# Design review: a 77-residue minibinder against a PRC-barrel protein

The target is a PRC-barrel domain-containing protein from Micrococcaceae.

Target sequence: MGSGEGTPIAYTALTKGTPVISRSGRRFGSVHRVVDDPAGNILHGIVVDTKEGHRFVGRDLILKMTTTQVQCSLSDDDVDVLPPVPRARRRFALRVPRRTAGTGL

Starting binder sequence: QSSLFYNLGKSGLTMYARIFFEAAQRYVKEGDSRALNEAIDNFYEAALLAIARGILSKEMQDYVKEIDEFLDEVEAQ

Predicted structure:
Amino acid sequence: MGSGEGTPIAYTALTKGTPVISRSGRRFGSVHRVVDDPAGNILHGIVVDTKEGHRFVGRDLILKMTTTQVQCSLSDDDVDVLPPVPRARRRFALRVPRRTAGTGL
Amino acid sequence: QSSLFYNLGKSGLTMYARIFFEAAQRYVKEGDSRALNEAIDNFYEAALLAIARGILSKEMQDYVKEIDEFLDEVEAQ
């Protein structure tokens, strides 16, 4: 194993930005967030930030987590069909309405 | 996540979409963005949790598309 594989960790120690790699060892993204079930401390999966947008990687597709990477059982082709995760990136500024300023034209 | 399952029962995501459109209507009429921004965050968080649980319905996918299109229209103005 190369020096970059790190030490195994629990999902509760996984940090945002950790590289995510396919079965072949190709990095396809980085950890955006962990999705778990707080009632039972059960991991559901992770959201991965990829060049194609956010994708969900289910727990069953995660082989191991370490201090330096998350290795998945996905082939490179399987990465392309991961479920997209919509991202809310829009913020709207307060408009200060002048409700009587206009004539209502 | 247990609050997600409660909120996403058979109609939970429809509720989040309804709240979004009500807040969007107030934003258009009155310019108050606070409720809209909260509704955006809540809807997309609920959508993520539905994806993670494998319960993403066609109805939810349709709401995501409708909400994305609405936000595009508002942003263009």

Every structure and outcome below was computed, with the effect of each sequence change inferred from how a structure prediction model scored the interface; nothing was measured.

1. The first candidate carried the substitutions I51Y, Q61V and K65R. In the starting design, the binder's I51, on helix 2, rested against the target's F56, while Q61 and K65, on helix 3, had no lasting contact with the target. The candidate ranked worse than the starting design, which remained the current lead. The model gave no reliable placement for the new side chains, so the contacts cannot explain the result.

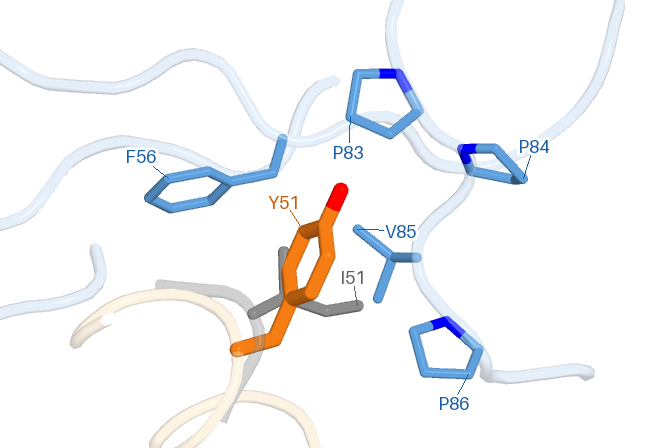
I51Y on the binder, with the old side chain in gray, the new one in orange and target residues F56, P83, P84, V85 and P86 in blue. In every panel, a dashed line is a polar contact in that particular model; a bond that most other predictions lack is treated as absent in the text.

2. I51Y was tried again, now with D68I. D68, on helix 3, had no lasting target contact in the lead. The pair ranked level with the lead, which was kept. Y51 held F56 and added the target's P83, P84 and V85, with a side-chain hydrogen bond to the backbone of P84. I68 reached P84, V85 and P86. These added contacts brought no predicted gain, and the model does not show why.

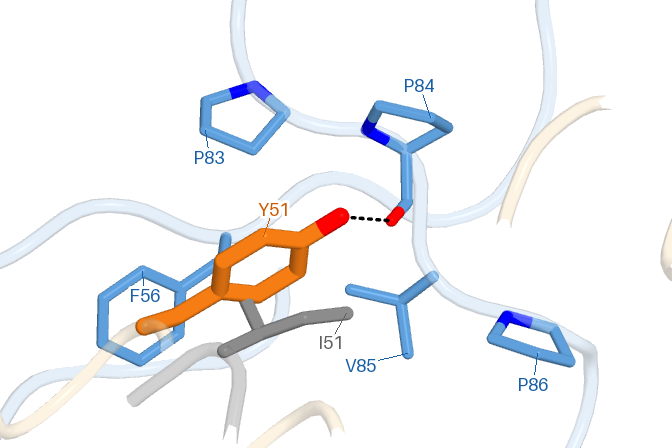
I51Y beside target residues F56, P83, P84, V85 and P86.

3. The next candidate combined I51Y and K65R with I40F. The binder's I40, on helix 2, had been in contact with the target's A88 and F92. This was a far better predicted binder, and all three substitutions were carried forward. The binder shifted on the target: F40 now met P86 and R89, Y51 made the same contacts as in candidate 2, and R65 only grazed P84. Candidate 1 shared I51Y and K65R, so I40F, or the absence of Q61V, probably mattered; a larger aromatic surface at position 40 is one plausible reason.

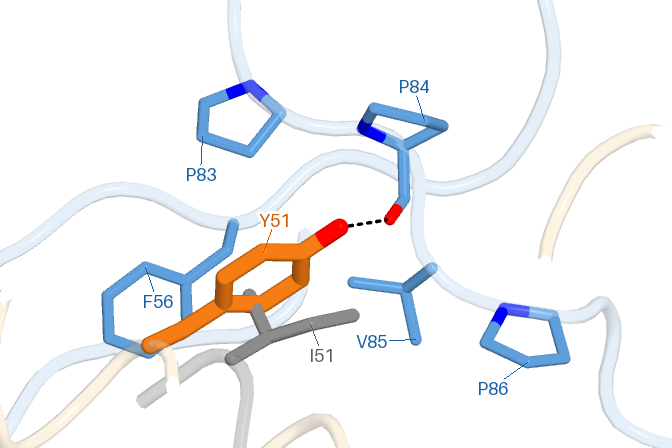
I51Y beside target residues F56, P83, P84, V85 and P86.

4. S33A, Y51L and V64T came next. S33, on helix 2, made side-chain hydrogen bonds to the backbone of the target's F92 and L94 and touched F92 and A93. Y51 had the contacts just described, and V64, on helix 3, lay against P84, V85 and P86. The predicted effect was negative, and the lead stood. A33 lost the hydrogen bonds but kept its neighbors, T64 kept all of its own, and L51 retained only F56 and P83. The smaller, nonpolar leucine may have given up too much, though the three changes were not separated.

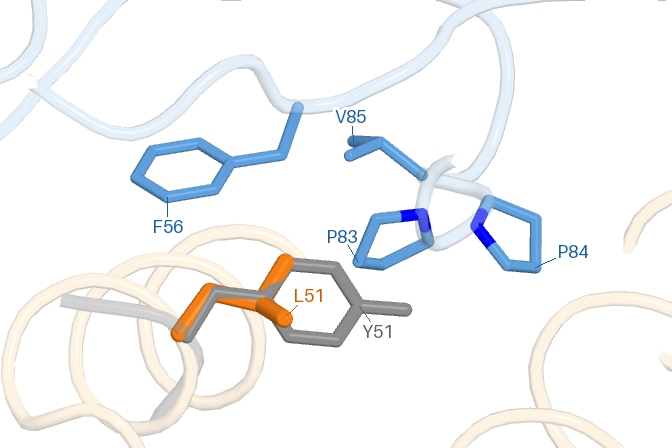
Y51L beside target residues F56, P83, P84 and V85.

5. This candidate held A52L, V74T and E75K. A52, on helix 2, touched the target's H44; V74, on helix 3, touched F92; and E75, also on helix 3, formed a salt bridge with R89 and lay against F92. The set was computed to be strongly unfavorable, and the lead was unchanged. No trustworthy pose emerged. One likely contributor is E75K, which would set a positive charge near the positive R89.

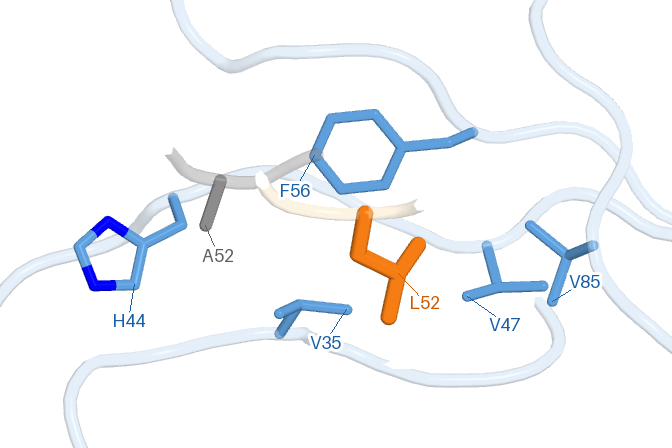
A52L laid onto the earlier design's pose, with target residues V35, H44, V47, F56 and V85.

6. V28L, F43L and A52P were combined. V28, on helix 1, had no lasting contact in the lead, F43, on helix 2, sat against the target's P86, and A52 touched H44. The candidate ranked far lower, so nothing was carried forward. The interface could not be placed with confidence. Proline commonly disrupts helices, which makes A52P the likeliest culprit, although F43L also removed an aromatic ring.

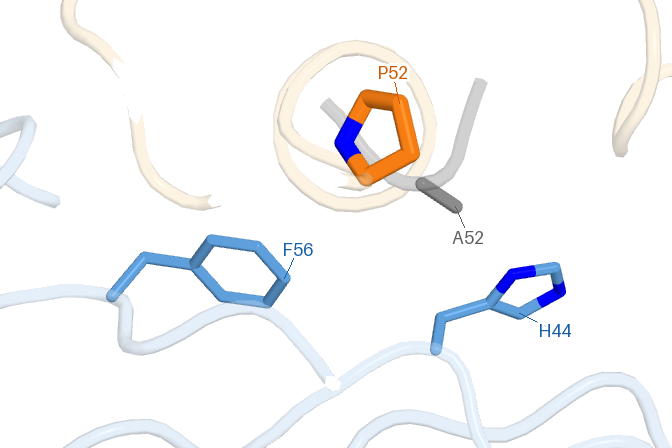
A52P beside target residues H44 and F56.

7. Two helix 3 positions changed together: V64F and L71H. V64 lay against the target's P84, V85 and P86, and L71 against R89 and F92. The result was a far poorer predicted binder, and the lead held. Its pose was too uncertain to read. Histidine is more polar than leucine and may suit the space beside F92 less well, but the bulkier F64 could equally be responsible.

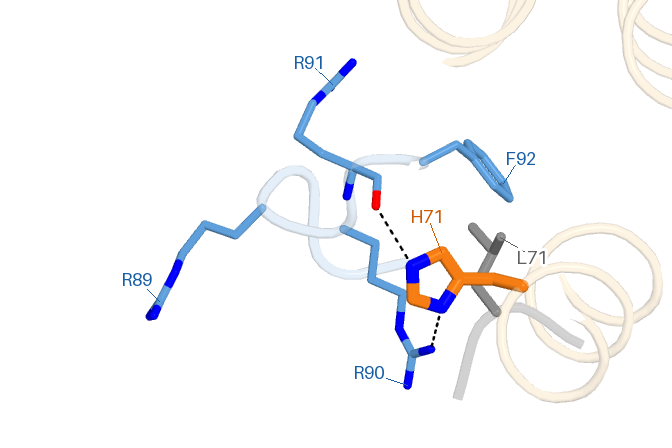
L71H beside target residues R89, R90, R91 and F92.

8. E30V, Y51K and E75D were introduced. E30, on helix 1, made only marginal contact with the target's R95 and P97; Y51 met F56, P83, P84 and V85; and E75 paired with R89 and touched F92. The predicted effect was strongly negative, leaving the lead in place. Again the model offered no dependable contacts. Y51K exchanged an aromatic ring for a charged chain in a largely nonpolar patch, a probable cost.

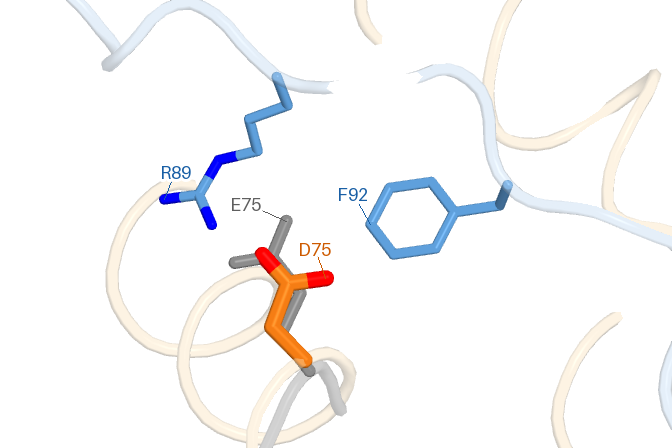
E75D laid onto the earlier design's pose, with target residues R89 and F92.

9. D41Y was paired with V64I. D41, on helix 2, formed a salt bridge with the target's R91, and V64 touched P84, V85 and P86. This candidate ranked worse than the lead and was set aside. Y41 found no lasting partner, and I64 kept P84 and P86 but not V85. Elsewhere, the binder's Y27 lost F92, and G31 lost its backbone pairing with R95. Losing the negative charge opposite R91 is the simplest explanation.

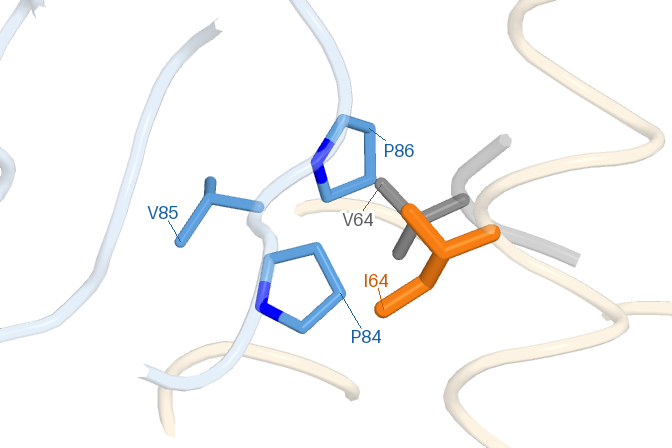
V64I beside target residues P84, V85 and P86.

10. Three mild substitutions followed: S33T, D41E and D68E. S33 bonded to the backbone of the target's F92 and L94, and D41 paired with R91. Since the pose shift in candidate 3, D68 had bridged R89, hydrogen-bonded to the backbone of R87 and touched P86. The set was computed to be far less favorable, and the lead remained. No firm pose was available. Charge was preserved at both acids, so the extra length or bulk may have been poorly tolerated, but this is uncertain.

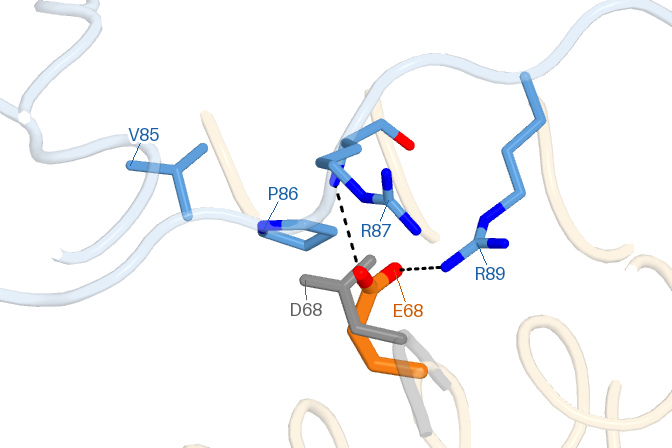
D68E beside target residues V85, P86, R87 and R89.

11. E38R, Y51L and L71F were tested together. E38, on helix 2, had no lasting target contact; Y51 met F56, P83, P84 and V85; and L71 met R89 and F92. The trio ranked lower, and the lead stayed. R38 still contacted nothing, L51 again kept only F56 and P83, and F71 kept R89 but lost F92. The binder's L36 also lost F92. Reduced contact at positions 51 and 71 probably contributed.

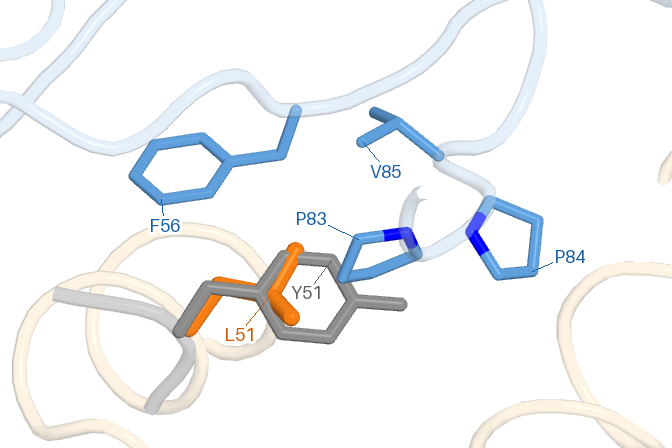
Y51L beside target residues F56, P83, P84 and V85.

12. G31S and S33A were made side by side. G31, in the loop before helix 2, paired backbone to backbone with the target's R95, while S33 hydrogen-bonded to the backbone of F92 and L94. The candidate ranked about even with the lead, which was retained. S31 lost the backbone pairing but touched R95 through its side chain, and A33 still met F92 and A93. The remaining contacts apparently compensated for the lost hydrogen bonds.

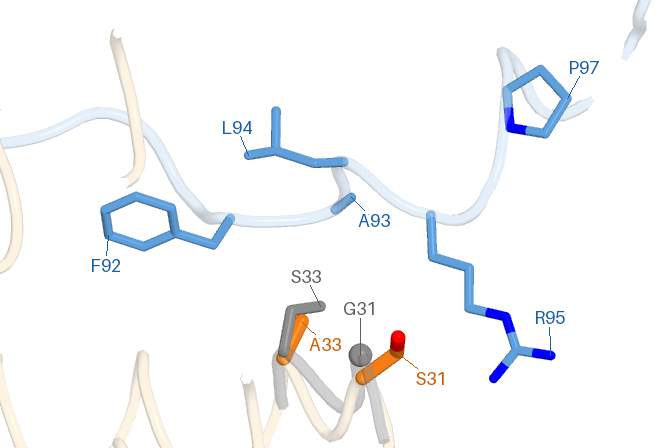
G31S and S33A beside target residues F92, A93, L94, R95 and P97.

13. On helix 3, L71I was joined by E75R. L71 met the target's R89 and F92, and E75 bridged R89 while touching F92. It was a much poorer predicted binder, and the lead did not change. The model did not settle on a credible interface. As with E75K, a positive charge facing R89 would be expected to repel it, though L71I may have played a part.

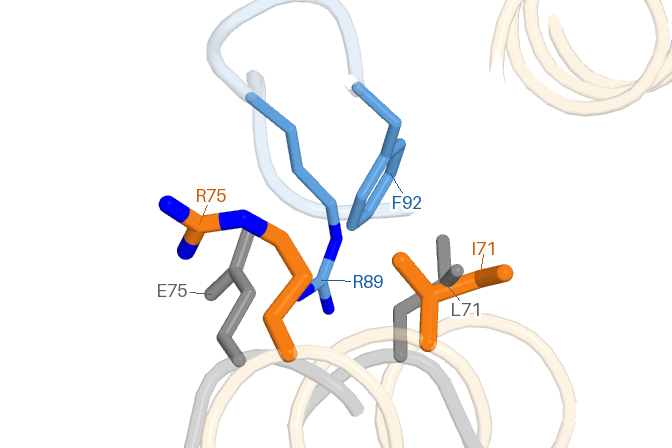
L71I and E75R laid onto the earlier design's pose, with target residues R89 and F92.

14. Y44K was combined with L56S. Y44, on helix 2, touched the target's R33, V85 and P86, and L56, in the loop after that helix, touched P83. The pair was a better predicted binder and became the current lead, with both substitutions carried forward. K44 kept V85 and P86 but left R33, while S56 still met P83. The binder's L48 moved from R33 to F56. Lysine's long carbon chain can cover nonpolar surface, which may be why the ring was dispensable; the share due to L56S is unknown.

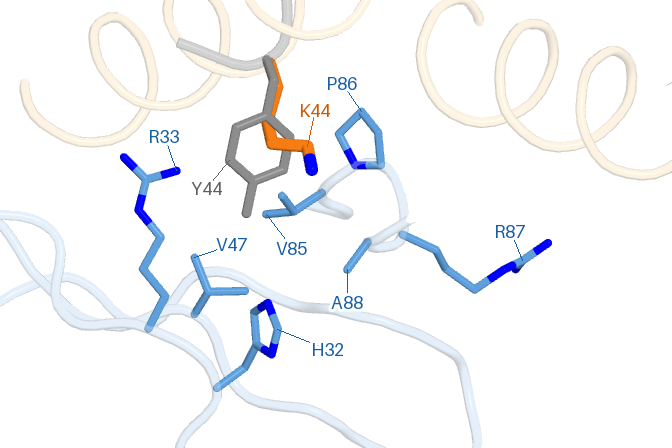
Y44K beside target residues H32, R33, V47, V85, P86, R87 and A88.

15. Y27V and G31H altered the other end of the interface. Y27, on helix 1, lay against the target's F92 and R95, and G31 paired with the backbone of R95. The predicted effect was negative, and the lead was kept. V27 reached nothing lastingly, and H31 made only slight contact with L94. Valine is much smaller than tyrosine and has no ring, which fits the lost contact.

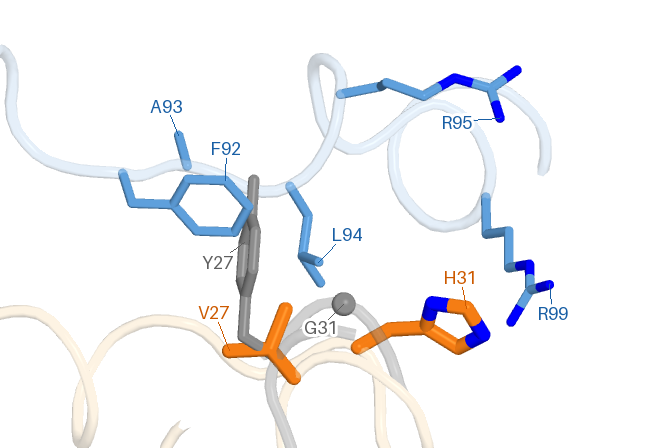
Y27V and G31H beside target residues F92, A93, L94, R95 and R99.

16. S33P, A50L and D68I were combined. S33 had its hydrogen bonds to F92 and L94, A50, on helix 2, had no lasting target contact, and D68 bridged R89 and touched P86 and R87. The candidate ranked far worse, so the lead stood. No confident contacts could be assigned. D68I was neutral alongside I51Y in candidate 2, when D68 had no partner; here it removed a charge paired with R89, a plausible cause.

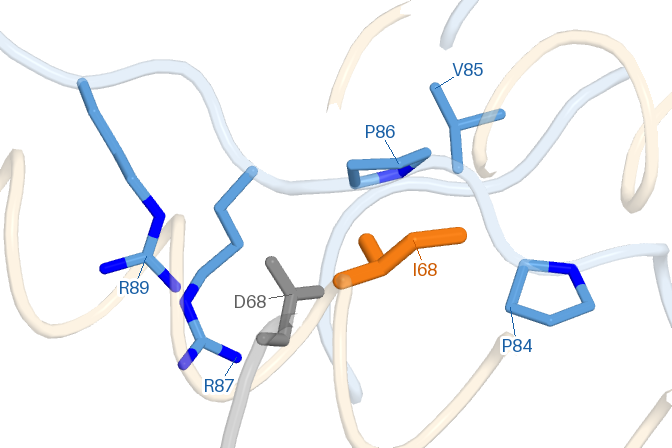
D68I laid onto the earlier design's pose, with target residues P84, V85, P86, R87 and R89.

The best design overall was the lead from candidate 14: the starting sequence with I40F, Y44K, I51Y, L56S and K65R. It ranked far better than the start.

Final binder sequence: QSSLFYNLGKSGLTMYARIFFEAAQRYVKEGDSRALNEAFDNFKEAALLAYARGISSKEMQDYVREIDEFLDEVEAQ

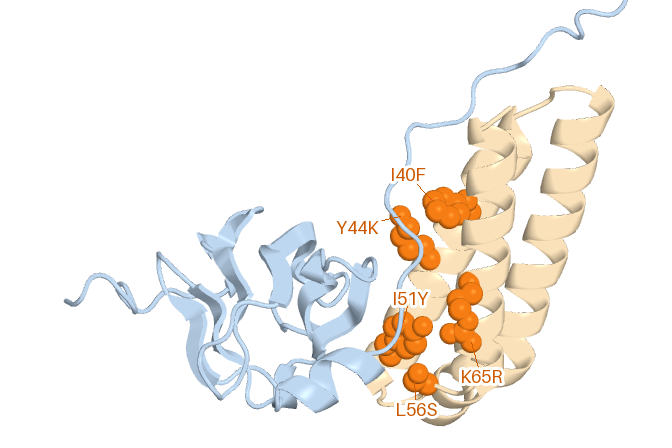
The whole final complex, with the target in pale blue, the binder in pale orange and the side chains that differ from the start as orange spheres.

What this target wants, as far as the predictions show, is a binder that matches a greasy, proline-containing stretch flanked by arginines. Facing F56 and P83 to V85, they favor tyrosine at position 51; leucine and lysine there appeared only in losing combinations. Phenylalanine at 40 came in with the largest gain, and lysine at 44 with a later one, though neither was tested alone.

Against the arginines, the predictions favor acids: D41 toward R91, and D68 and E75 toward R89. Charge alone may not be enough, since combinations containing D41E, D68E or E75D also fell. Around F92, they favor keeping Y27 and L71, and V64 is best left as valine beside P84 to P86. Every replacement tried at these three positions lost, always in company.

Position 33 looks more forgiving: alanine was tolerated alongside G31S, whereas threonine and proline appeared only in poor combinations. The main things to avoid are positive charge at 75, proline within helix 2, and loss of the ring at 51.